Mutations in an antibody Fv against riboflavin kinase

The target is riboflavin kinase from Bacillaceae, possibly a single domain of it: MRENEYLNLPDLQFFLWCQKNYRINKGVFNTIDNWFYTNGVVSIIHRRIYILAFLEFVKREDADFKKRKYIRFGNGGLSKKLHQFMNEIMEQ

The starting Fv, with each chain numbered sequentially, is: VH: QVQLVQSGAEVKKPGSSVKVSCKASGGTGKFYIINWVRQAPGQGLEWMGGILHLLGIANYAQKFQGRVTITADKSTSTAYMELSSLRSEDTAVYYCARQDLPIRVSPEDKYVWGQGTTVTVSS VL: QSVLTQPPSASGTPGQRVTISCSGSSSDFATYSVNWYQQLPGTAPKLLIYDNNKRPSGVPDRFSGSKSGTSASLAISGLQSEDEADYYCAAFPDTTIAIVFGGGIKLTVL

Backbone model:
């Protein structure tokens, strides 16, 4: 697959790519997608970019990611991690 | 204020390659696309490709697929565009253009252009 | 790839209102964000309108943008001689990293 082809996949195939690369289930994926949408990321390509950046942020901060069956968000769960991501990446 | 400073003008022979740099300064954002746009003399604006700087993900216009390579160096906040197998019709001004993705970016930082780099391909 | 069509030229007299159009080739254009750029000879393009209808600081309020269906418009009211320039629309697709430029329109102020 060419480097950027996963950004242009139909919705299901994009999710399956994220599941494979970040070990995320569909319910959590949909929650993240909706969270970005309700926070003003209405463009489909921009939202996918935000999702990828967020998943990479979580993966990079988890020293035990390779041992996980599923992605983990730490204490405070997904909501806290999403707010942390927005504050750290979006602060300018 | 974000500023984009491009490398200097180049004169190239047909068949060679050129690599133009685009260095960002004056901002703190990490979440943006660097687009490359060219304009041949007397012609319009033409998108060549773009790169999501943070993740290194590039997309290319079909016309340039196979001849253009766009890369990013996060440590120096610099993007590069390399165009190979140059022809006389590649003579143009090459611009980098930054598209910031955060929702709360100030208007003056959201869409920023470099000064342009003139590339002349002499036969 | 999507195509944006602009008329090749337009003209007006000082004080007039001129509307410059930009048309998308597909219904997907409705979801695209559109920017407008002014280009004076020998200079880089200057942002006039971003995200369909927003004006950056320093751009006079006589410049306005709108978008409806497959068409976008740049309106210039109170036309002045310094408005003589090339004008480009640029669309940002909703589903890919790209910019689609119109062919540009030369505005002459008579």
């Amino acid at each position: 697959m060419r480097e950027n082809e996963y950004l242009n996949l139909p919705d299901l195939q994009f999710f399956l790519w994220c599941q494979k690369n970040y070990r995320i289930n569909k319910g959590v994926f949909n929650t993240i997608d909706n969270w970005f949408y309700t926070n003003g990321v209405v463009s489909i390509i921009h939202r996918r970019i935000y999702i990828l950046a967020f998943l990479e942020f979580v993966k990079r901060e988890d020293a035990d990611f390779k041992k996980r069956k599923y992605i983990r968000f730490g204490n405070g769960g997904l909501s806290k991690k999403l707010h942390q991501f927005m504050n750290e990446i979006m602060e300018q | 204020q974000v500023q984009l400073v491009q490398s200097g003008a180049e004169v190239k022979k047909p068949g060679s390659s050129v690599k133009v740099s685009c260095k960002a300064s004056g901002g703190t954002g990490k979440f943006y696309i660097i687009n490359w746009v060219r304009q041949a003399p007397g012609q319009g604006l033409e998108w060549m490709g773009g790169i999501l700087h943070l993740l290194g993900i590039a997309n290319y216009a079909q016309k340039f697929q196979g001849r253009v390579t766009i890369t990013a160096d996060k440590s120096t906040s610099t993007a590069y565009m390399e165009l190979s197998s140059l022809r006389s019709e590649d003579t143009a001004v090459y611009y980098c253009a930054r598209q910031d993705l955060p929702i709360r970016v100030s208007p003056e930082d959201k869409y920023v252009w470099g000064q342009g780099t003139t590339v002349t391909v002499s036969s | 790839q999507s195509v944006l069509t602009q008329p090749p030229s337009a003209s007006g007299t000082p004080g007039q209102r001129v509307t410059i159009s930009c048309s998308g080739s597909s219904s997907d254009f409705a979801t695209y964000s559109v920017n407008w750029y002014q280009q004076l000879p020998g200079t880089a393009p200057k942002l006039l309108i971003y995200d369909n209808n927003k004006r950056p600081s320093g751009v006079p309020d006589r410049f306005s943008g709108s978008k409806s269906g497959t068409s976008a418009s740049l309106a210039i009211s109170g036309l002045q001689s310094e408005d003589e320039a090339d004008y480009y629309c640029a669309a940002f697709p909703d589903t890919t990293i790209a910019i689609v430029f119109g062919g540009g329109i030369k505005l002459t102020v008579l």

Every structure and every effect on binding here is a computed prediction, not a measurement.

Trial 1 is VH P102G+I103R. VH Pro102 grazes target Tyr50 and Met90, and VH Ile103 rests on target Gly40. The model says the pair weakens the interface, so the starting design remains the template. The variant has no reliable pose, and either a looser CDR-H3 or the new charge could be responsible.

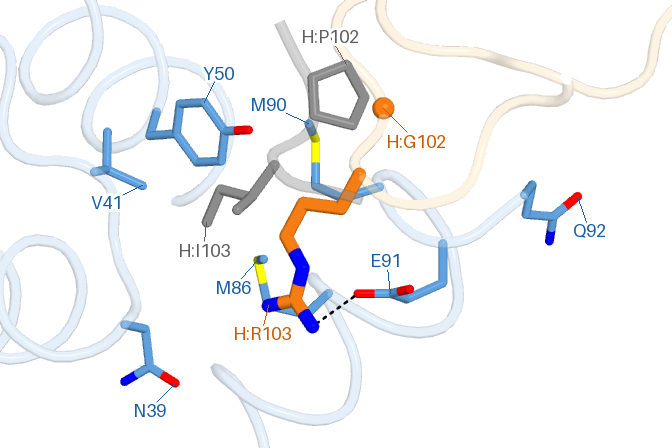
VH P102G+I103R near target Val41, Tyr50, Met86 and Met90, with old side chains gray, new ones orange and target residues blue. Throughout, dashed lines are the polar contacts of just the one model drawn; the text follows the consensus of the predictions, so the two can differ.

Trial 2 is VH L52M+L101V. Both leucines touch target Ile49, and VH Leu101 also meets target His46 and hydrogen-bonds to Tyr50 through its backbone. Carrying both mutations, the binder is predicted to bind worse than the template. The new contacts are uncertain, though either change might disturb the fit around target Ile49.

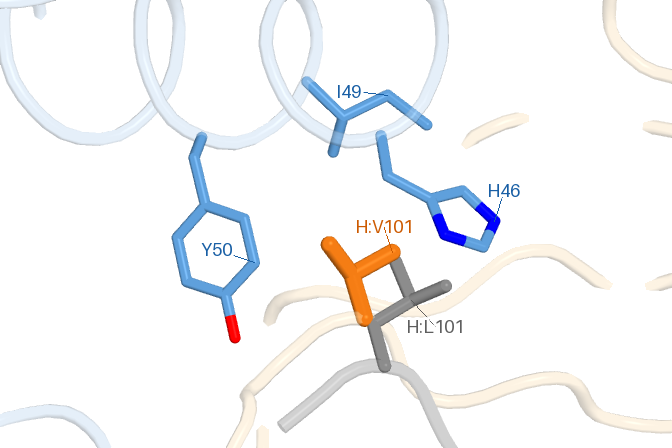
VH L101V beside target His46, Ile49 and Tyr50.

Trial 3 is VH A58L in CDR-H2, where the alanine's backbone hydrogen-bonds to target Asn4. The predicted change in binding is a decrease. Leucine offers the same backbone groups and its placement is unclear, so the contacts don't explain the loss.

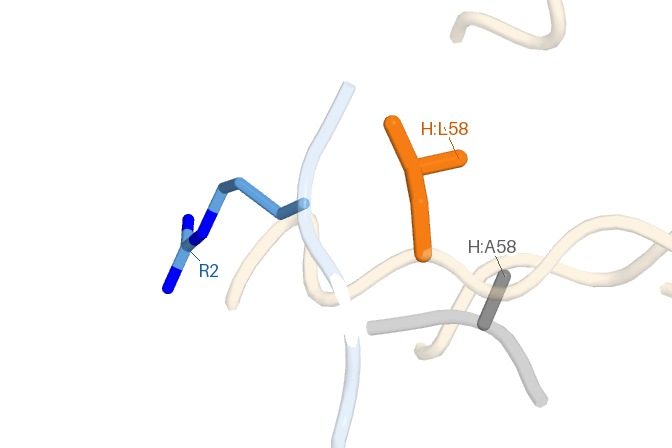
VH A58L with target Arg2.

Trial 4 is VH T28Y+D100G. VH Thr28 brushes target Glu91 and Gln92, while VH Asp100 has no consistent target contact. Going by the model, the pair likely enhances binding, and it joins the template.

VH Tyr28 only skims target Gln92, and VH Gly100 has no steady partner either. Elsewhere, VH Phe31 gains packing against target Phe85, VH Leu101 against target Tyr50 and VH Pro102 against target His46, while VH Ile103 leaves target Gly40. This suggests the loops settle differently, but neither mutation can be credited alone.

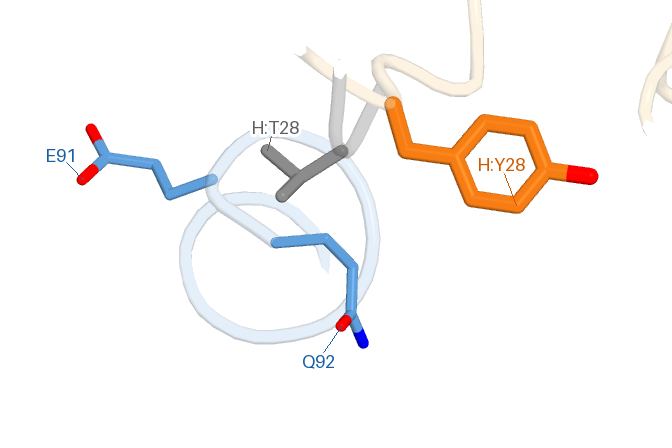
VH T28Y near target Glu91 and Gln92.

Trial 5 is VL D94K in CDR-L3. The aspartate lies against target Ser43 and makes backbone-to-backbone hydrogen bonds with Ile44 and Ile45. The model says lysine greatly weakens the interface, and it finds no dependable pose. Those target isoleucines sit at the start of a helix, where exposed backbone NH groups generally favor a negative charge, so a long, positive side chain is probably a poor match.

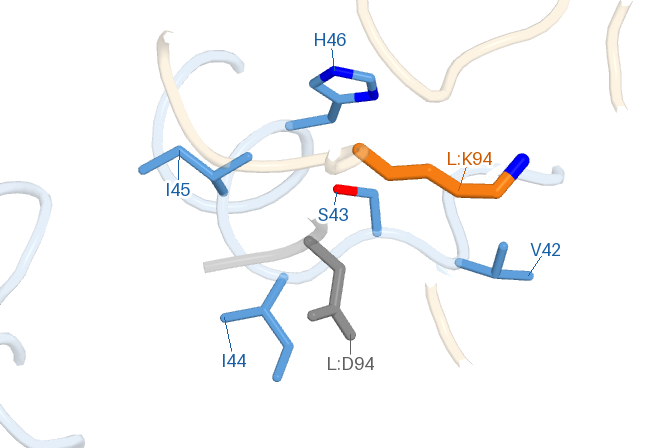
VL D94K overlaid on the template's pose, beside target Ser43, Ile44 and Ile45.

Trial 6 is VH I103R+R104K. In this template VH Ile103 nestles among target Phe36, Val41, Tyr50, Met86 and Met90, and VH Arg104 also touches that Met86. With this pair, the binder is expected to bind far worse than the template. Its pose is unresolved. A charge in that hydrophobic patch is a plausible cause, although the lysine may contribute.

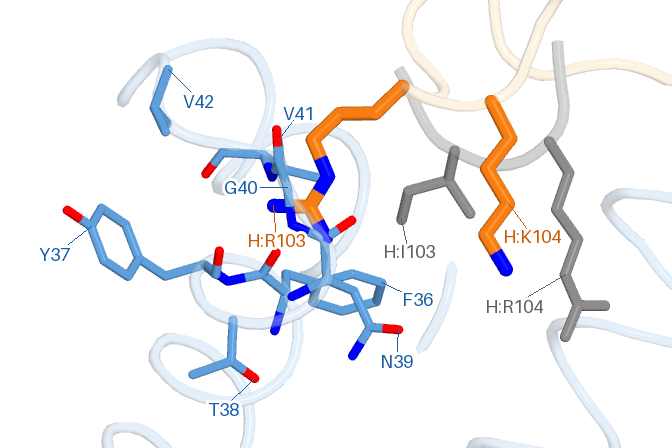
VH I103R+R104K overlaid on the template's pose, near target Phe36, Gly40 and Val41.

Trial 7 is VH P102G alone. The proline contacts target Val41 and His46, and its backbone hydrogen-bonds to target Tyr50. Computed binding goes down. Glycine keeps only a faint touch on target Tyr50, and packing is lost between VH Leu101 and target Tyr50, VH Ile103 and target Phe36, and VL Asp94 and target Ser43. The rigid ring probably holds CDR-H3 in a shape that serves its neighbors too.

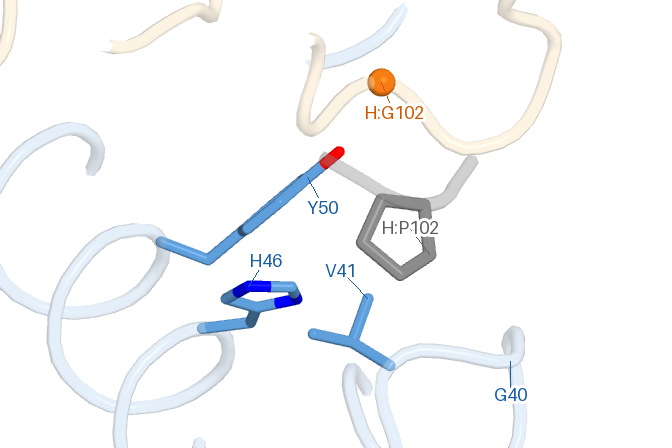
VH P102G with target Val41, His46 and Tyr50.

Trial 8 is VH K30Y + VL T96W. VH Lys30 leans on target Gln92, and VL Thr96 hydrogen-bonds to target Asn8. The model suggests the pair likely diminishes binding. Neither aromatic ring can be placed with confidence, so crowding or a lost hydrogen bond is only a possible explanation.

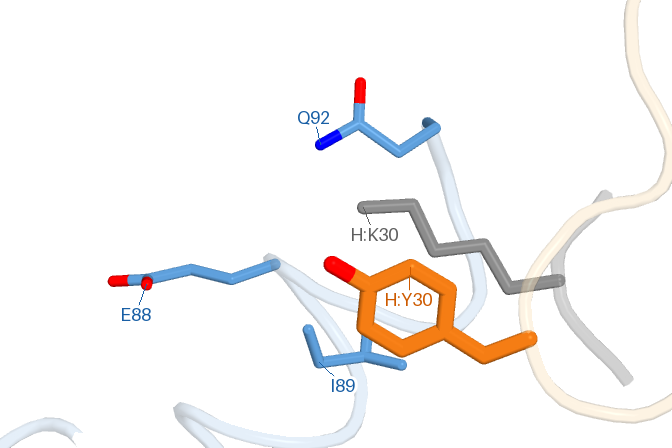
VH K30Y overlaid on the template's pose, near target Glu88, Ile89 and Gln92.

Trial 9 is VH F31G+R104Q. VH Phe31 in CDR-H1 covers target Ile49, Tyr50, Ala53, Phe85, Ile89 and Met90, while VH Arg104 touches target Met86. The model says the interface becomes much weaker. No clear pose emerges, but glycine would presumably leave that hydrophobic surface unfilled. The glutamine's share cannot be separated out.

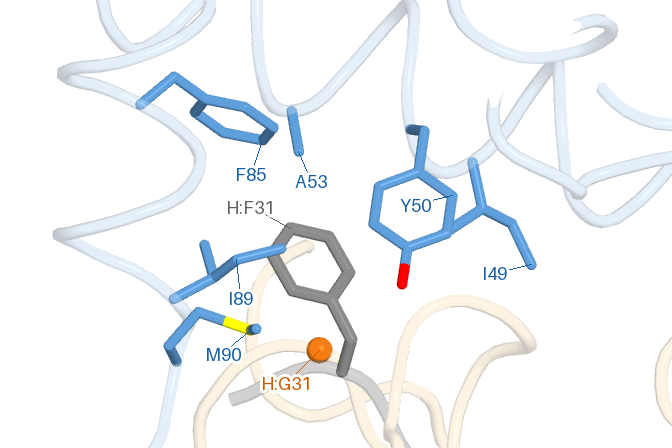
VH F31G among target Ile49, Tyr50, Phe85 and Ile89.

Trial 10 is VL D94M, again replacing the aspartate that meets target Ser43, Ile44 and Ile45. Carrying methionine, the binder is predicted to bind worse than the template. VL Met94 still packs against target Ser43, adds a backbone hydrogen bond to it and keeps the one with Ile45. The bond with target Ile44 goes, however, and VH Ile103 loses target Phe36. A neutral side chain seems less disruptive than lysine, yet still a poorer partner for the helix end than aspartate.

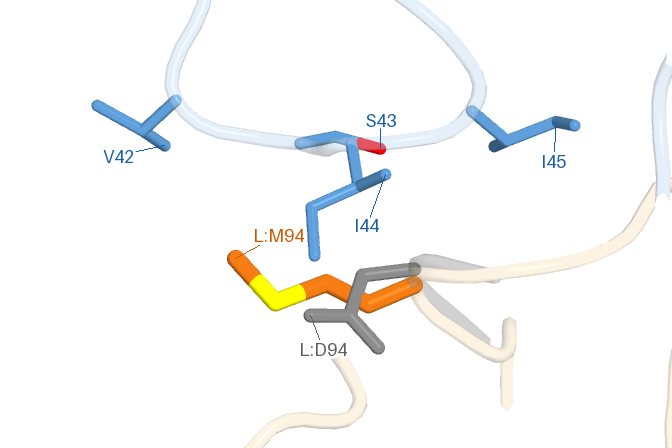
VL D94M beside target Ser43, Ile44 and Ile45.

Trial 11 is VH K30I, changing the lysine that rests on target Gln92. The predicted effect on binding is a drop. The isoleucine's contacts are unknown, but with target Glu88 nearby, a flexible, positive side chain may suit this spot better than a hydrophobic one.

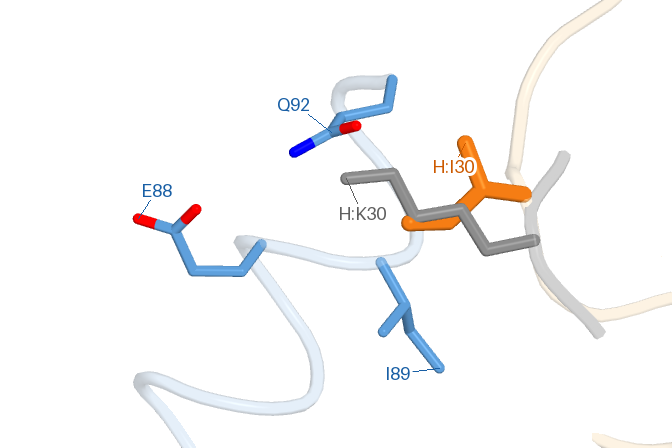
VH K30I near target Glu88, Ile89 and Gln92.

Trial 12 is VH L52Y + VL D94F. The leucine touches target Ile49, and the aspartate runs along target Ser43 to Ile45. According to the model, the pair likely cuts binding sharply, leaving no trustworthy pose. Tyrosine may be too bulky for its site, and phenylalanine gives up the aspartate's polar chemistry. Either or both could matter.

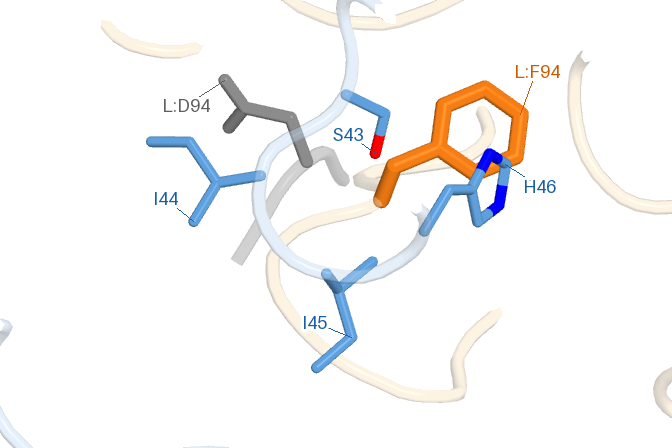
VL D94F overlaid on the template's pose, beside target Ser43 to His46.

Trial 13 is VH F31L, at the phenylalanine spanning target Ile49, Tyr50, Ala53, Phe85, Ile89 and Met90. The model says leucine strengthens the interface, so it enters the template alongside VH T28Y+D100G. VH Leu31 keeps target Ile49, Tyr50, Ala53 and Ile89 but no longer reaches Phe85 or Met90. The contacts alone don't explain the gain, though a smaller hydrophobic side chain may seat more comfortably.

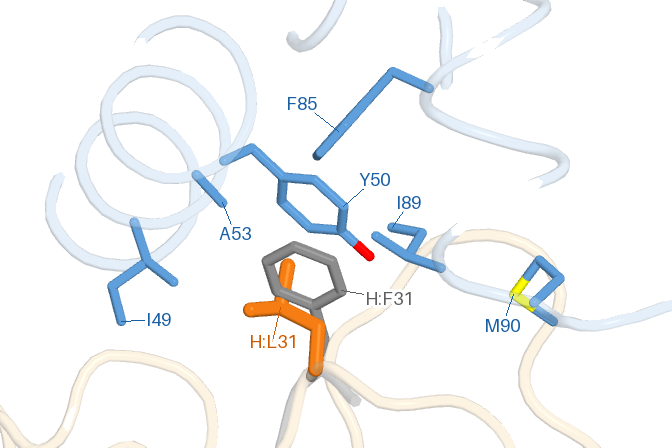
VH F31L among target Ile49, Tyr50, Ala53, Phe85, Ile89 and Met90.

Trial 14 is VH I103R alone, where the isoleucine now sits against target Val41, Tyr50 and Met86. With arginine there, the binder is expected to bind far worse than the template. Although its pose is uncertain, this isolates a mutation from trials 1 and 6 and supports the idea that the patch accommodates a long, charged side chain poorly.

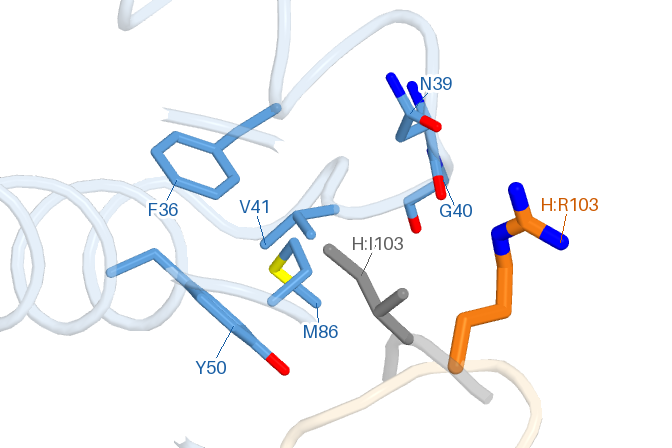
VH I103R overlaid on the template's pose, near target Phe36, Val41, Tyr50 and Met86.

Trial 15 is VH G56I + VL D94K. VH Gly56 has no lasting target contact. In this template VL Asp94 supplements its backbone pairing with hydrogen bonds to target Ser43 and the Ile44 backbone. The computed change in binding is a large decrease. The new residues cannot be placed reliably, and since the lysine alone has a similar effect in trial 5, little can be inferred about VH Ile56.

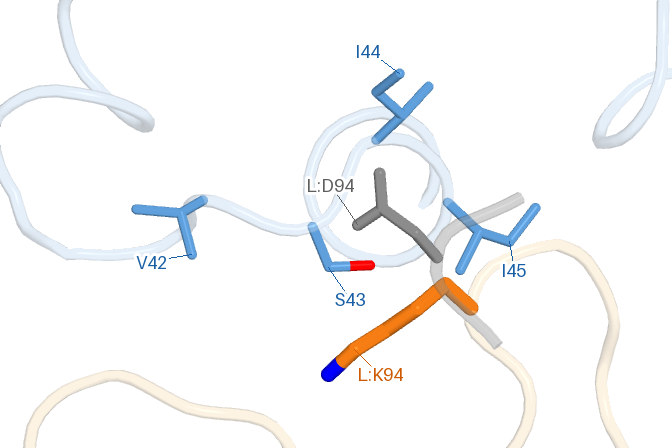
VL D94K with target Val42 to Ile45.

Trial 16 is VL D94L+T95V. The aspartate makes those same hydrogen bonds, while VL Thr95 lightly touches target Asn8, Ile44 and Ile45. From the model, the pair likely diminishes binding a great deal. There is no firm pose to inspect, but leucine cannot form side-chain hydrogen bonds, and the valine may add to the cost.

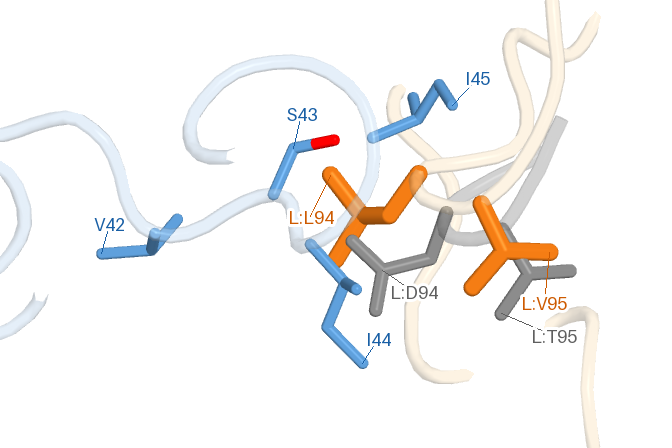
VL D94L+T95V overlaid on the template's pose, beside target Val42 to Ile45.

Trial 17 is VH L52V, shortening the CDR-H2 leucine that contacts target Ile49. The model says this greatly strengthens the interface, and the variant becomes the template. Valine still touches target Ile49, VH Gln99 gains a hydrogen bond to target His46, and VH Leu55 loses contact with the target's own Leu52. The smaller side chain may let neighboring loops settle closer. That would fit the losses with the longer methionine and tyrosine, although each comes with a second mutation.

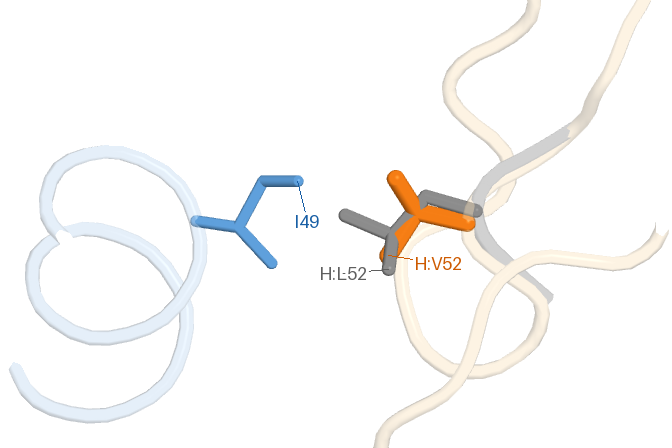
VH L52V against target Ile49.

The best design overall carries VH T28Y+F31L+L52V+D100G with VL unchanged, and is predicted to bind far better than the start, with a confidently modelled interface: VH: QVQLVQSGAEVKKPGSSVKVSCKASGGYGKLYIINWVRQAPGQGLEWMGGIVHLLGIANYAQKFQGRVTITADKSTSTAYMELSSLRSEDTAVYYCARQGLPIRVSPEDKYVWGQGTTVTVSS VL: QSVLTQPPSASGTPGQRVTISCSGSSSDFATYSVNWYQQLPGTAPKLLIYDNNKRPSGVPDRFSGSKSGTSASLAISGLQSEDEADYYCAAFPDTTIAIVFGGGIKLTVL

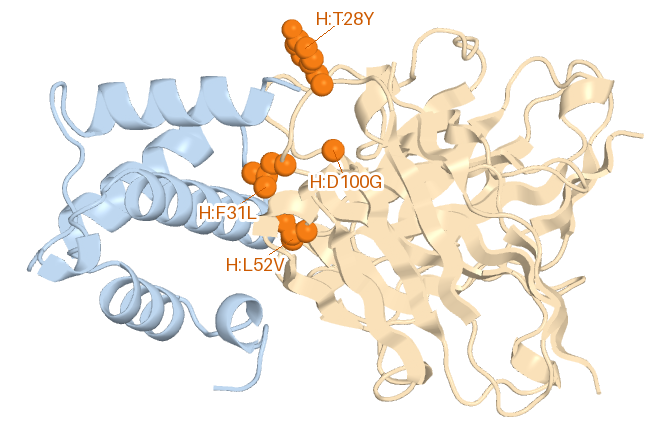
The final complex, with the target pale blue, the binder pale orange and side chains that differ from the start as orange spheres.

For this target, the predictions favor moderately sized aliphatic side chains around target Ile49 and Tyr50. Leucine beats phenylalanine at VH 31 and valine beats leucine at VH 52, with VH Leu101 and VL Ile97 completing the cluster. They also favor hydrophobic VH Ile103 against target Phe36, Val41, Tyr50 and Met86, next to a rigid VH Pro102. VH Tyr28 and Gly100 are supported only as a pair.

Around that core, the predictions favor polar partners, chiefly VL Asp94 at target Ser43 to Ile45, and VH Lys30, which forms a salt bridge with target Glu88 in the final model. That model also has hydrogen bonds from VH Gln99 to target His46, VL Thr96 to target Asn8 and the VH Ala58 backbone to target Asn4. The clearest things to avoid are arginine at VH 103 and lysine at VL 94, followed by methionine at VL 94, glycine at VH 102, leucine at VH 58 and isoleucine at VH 30.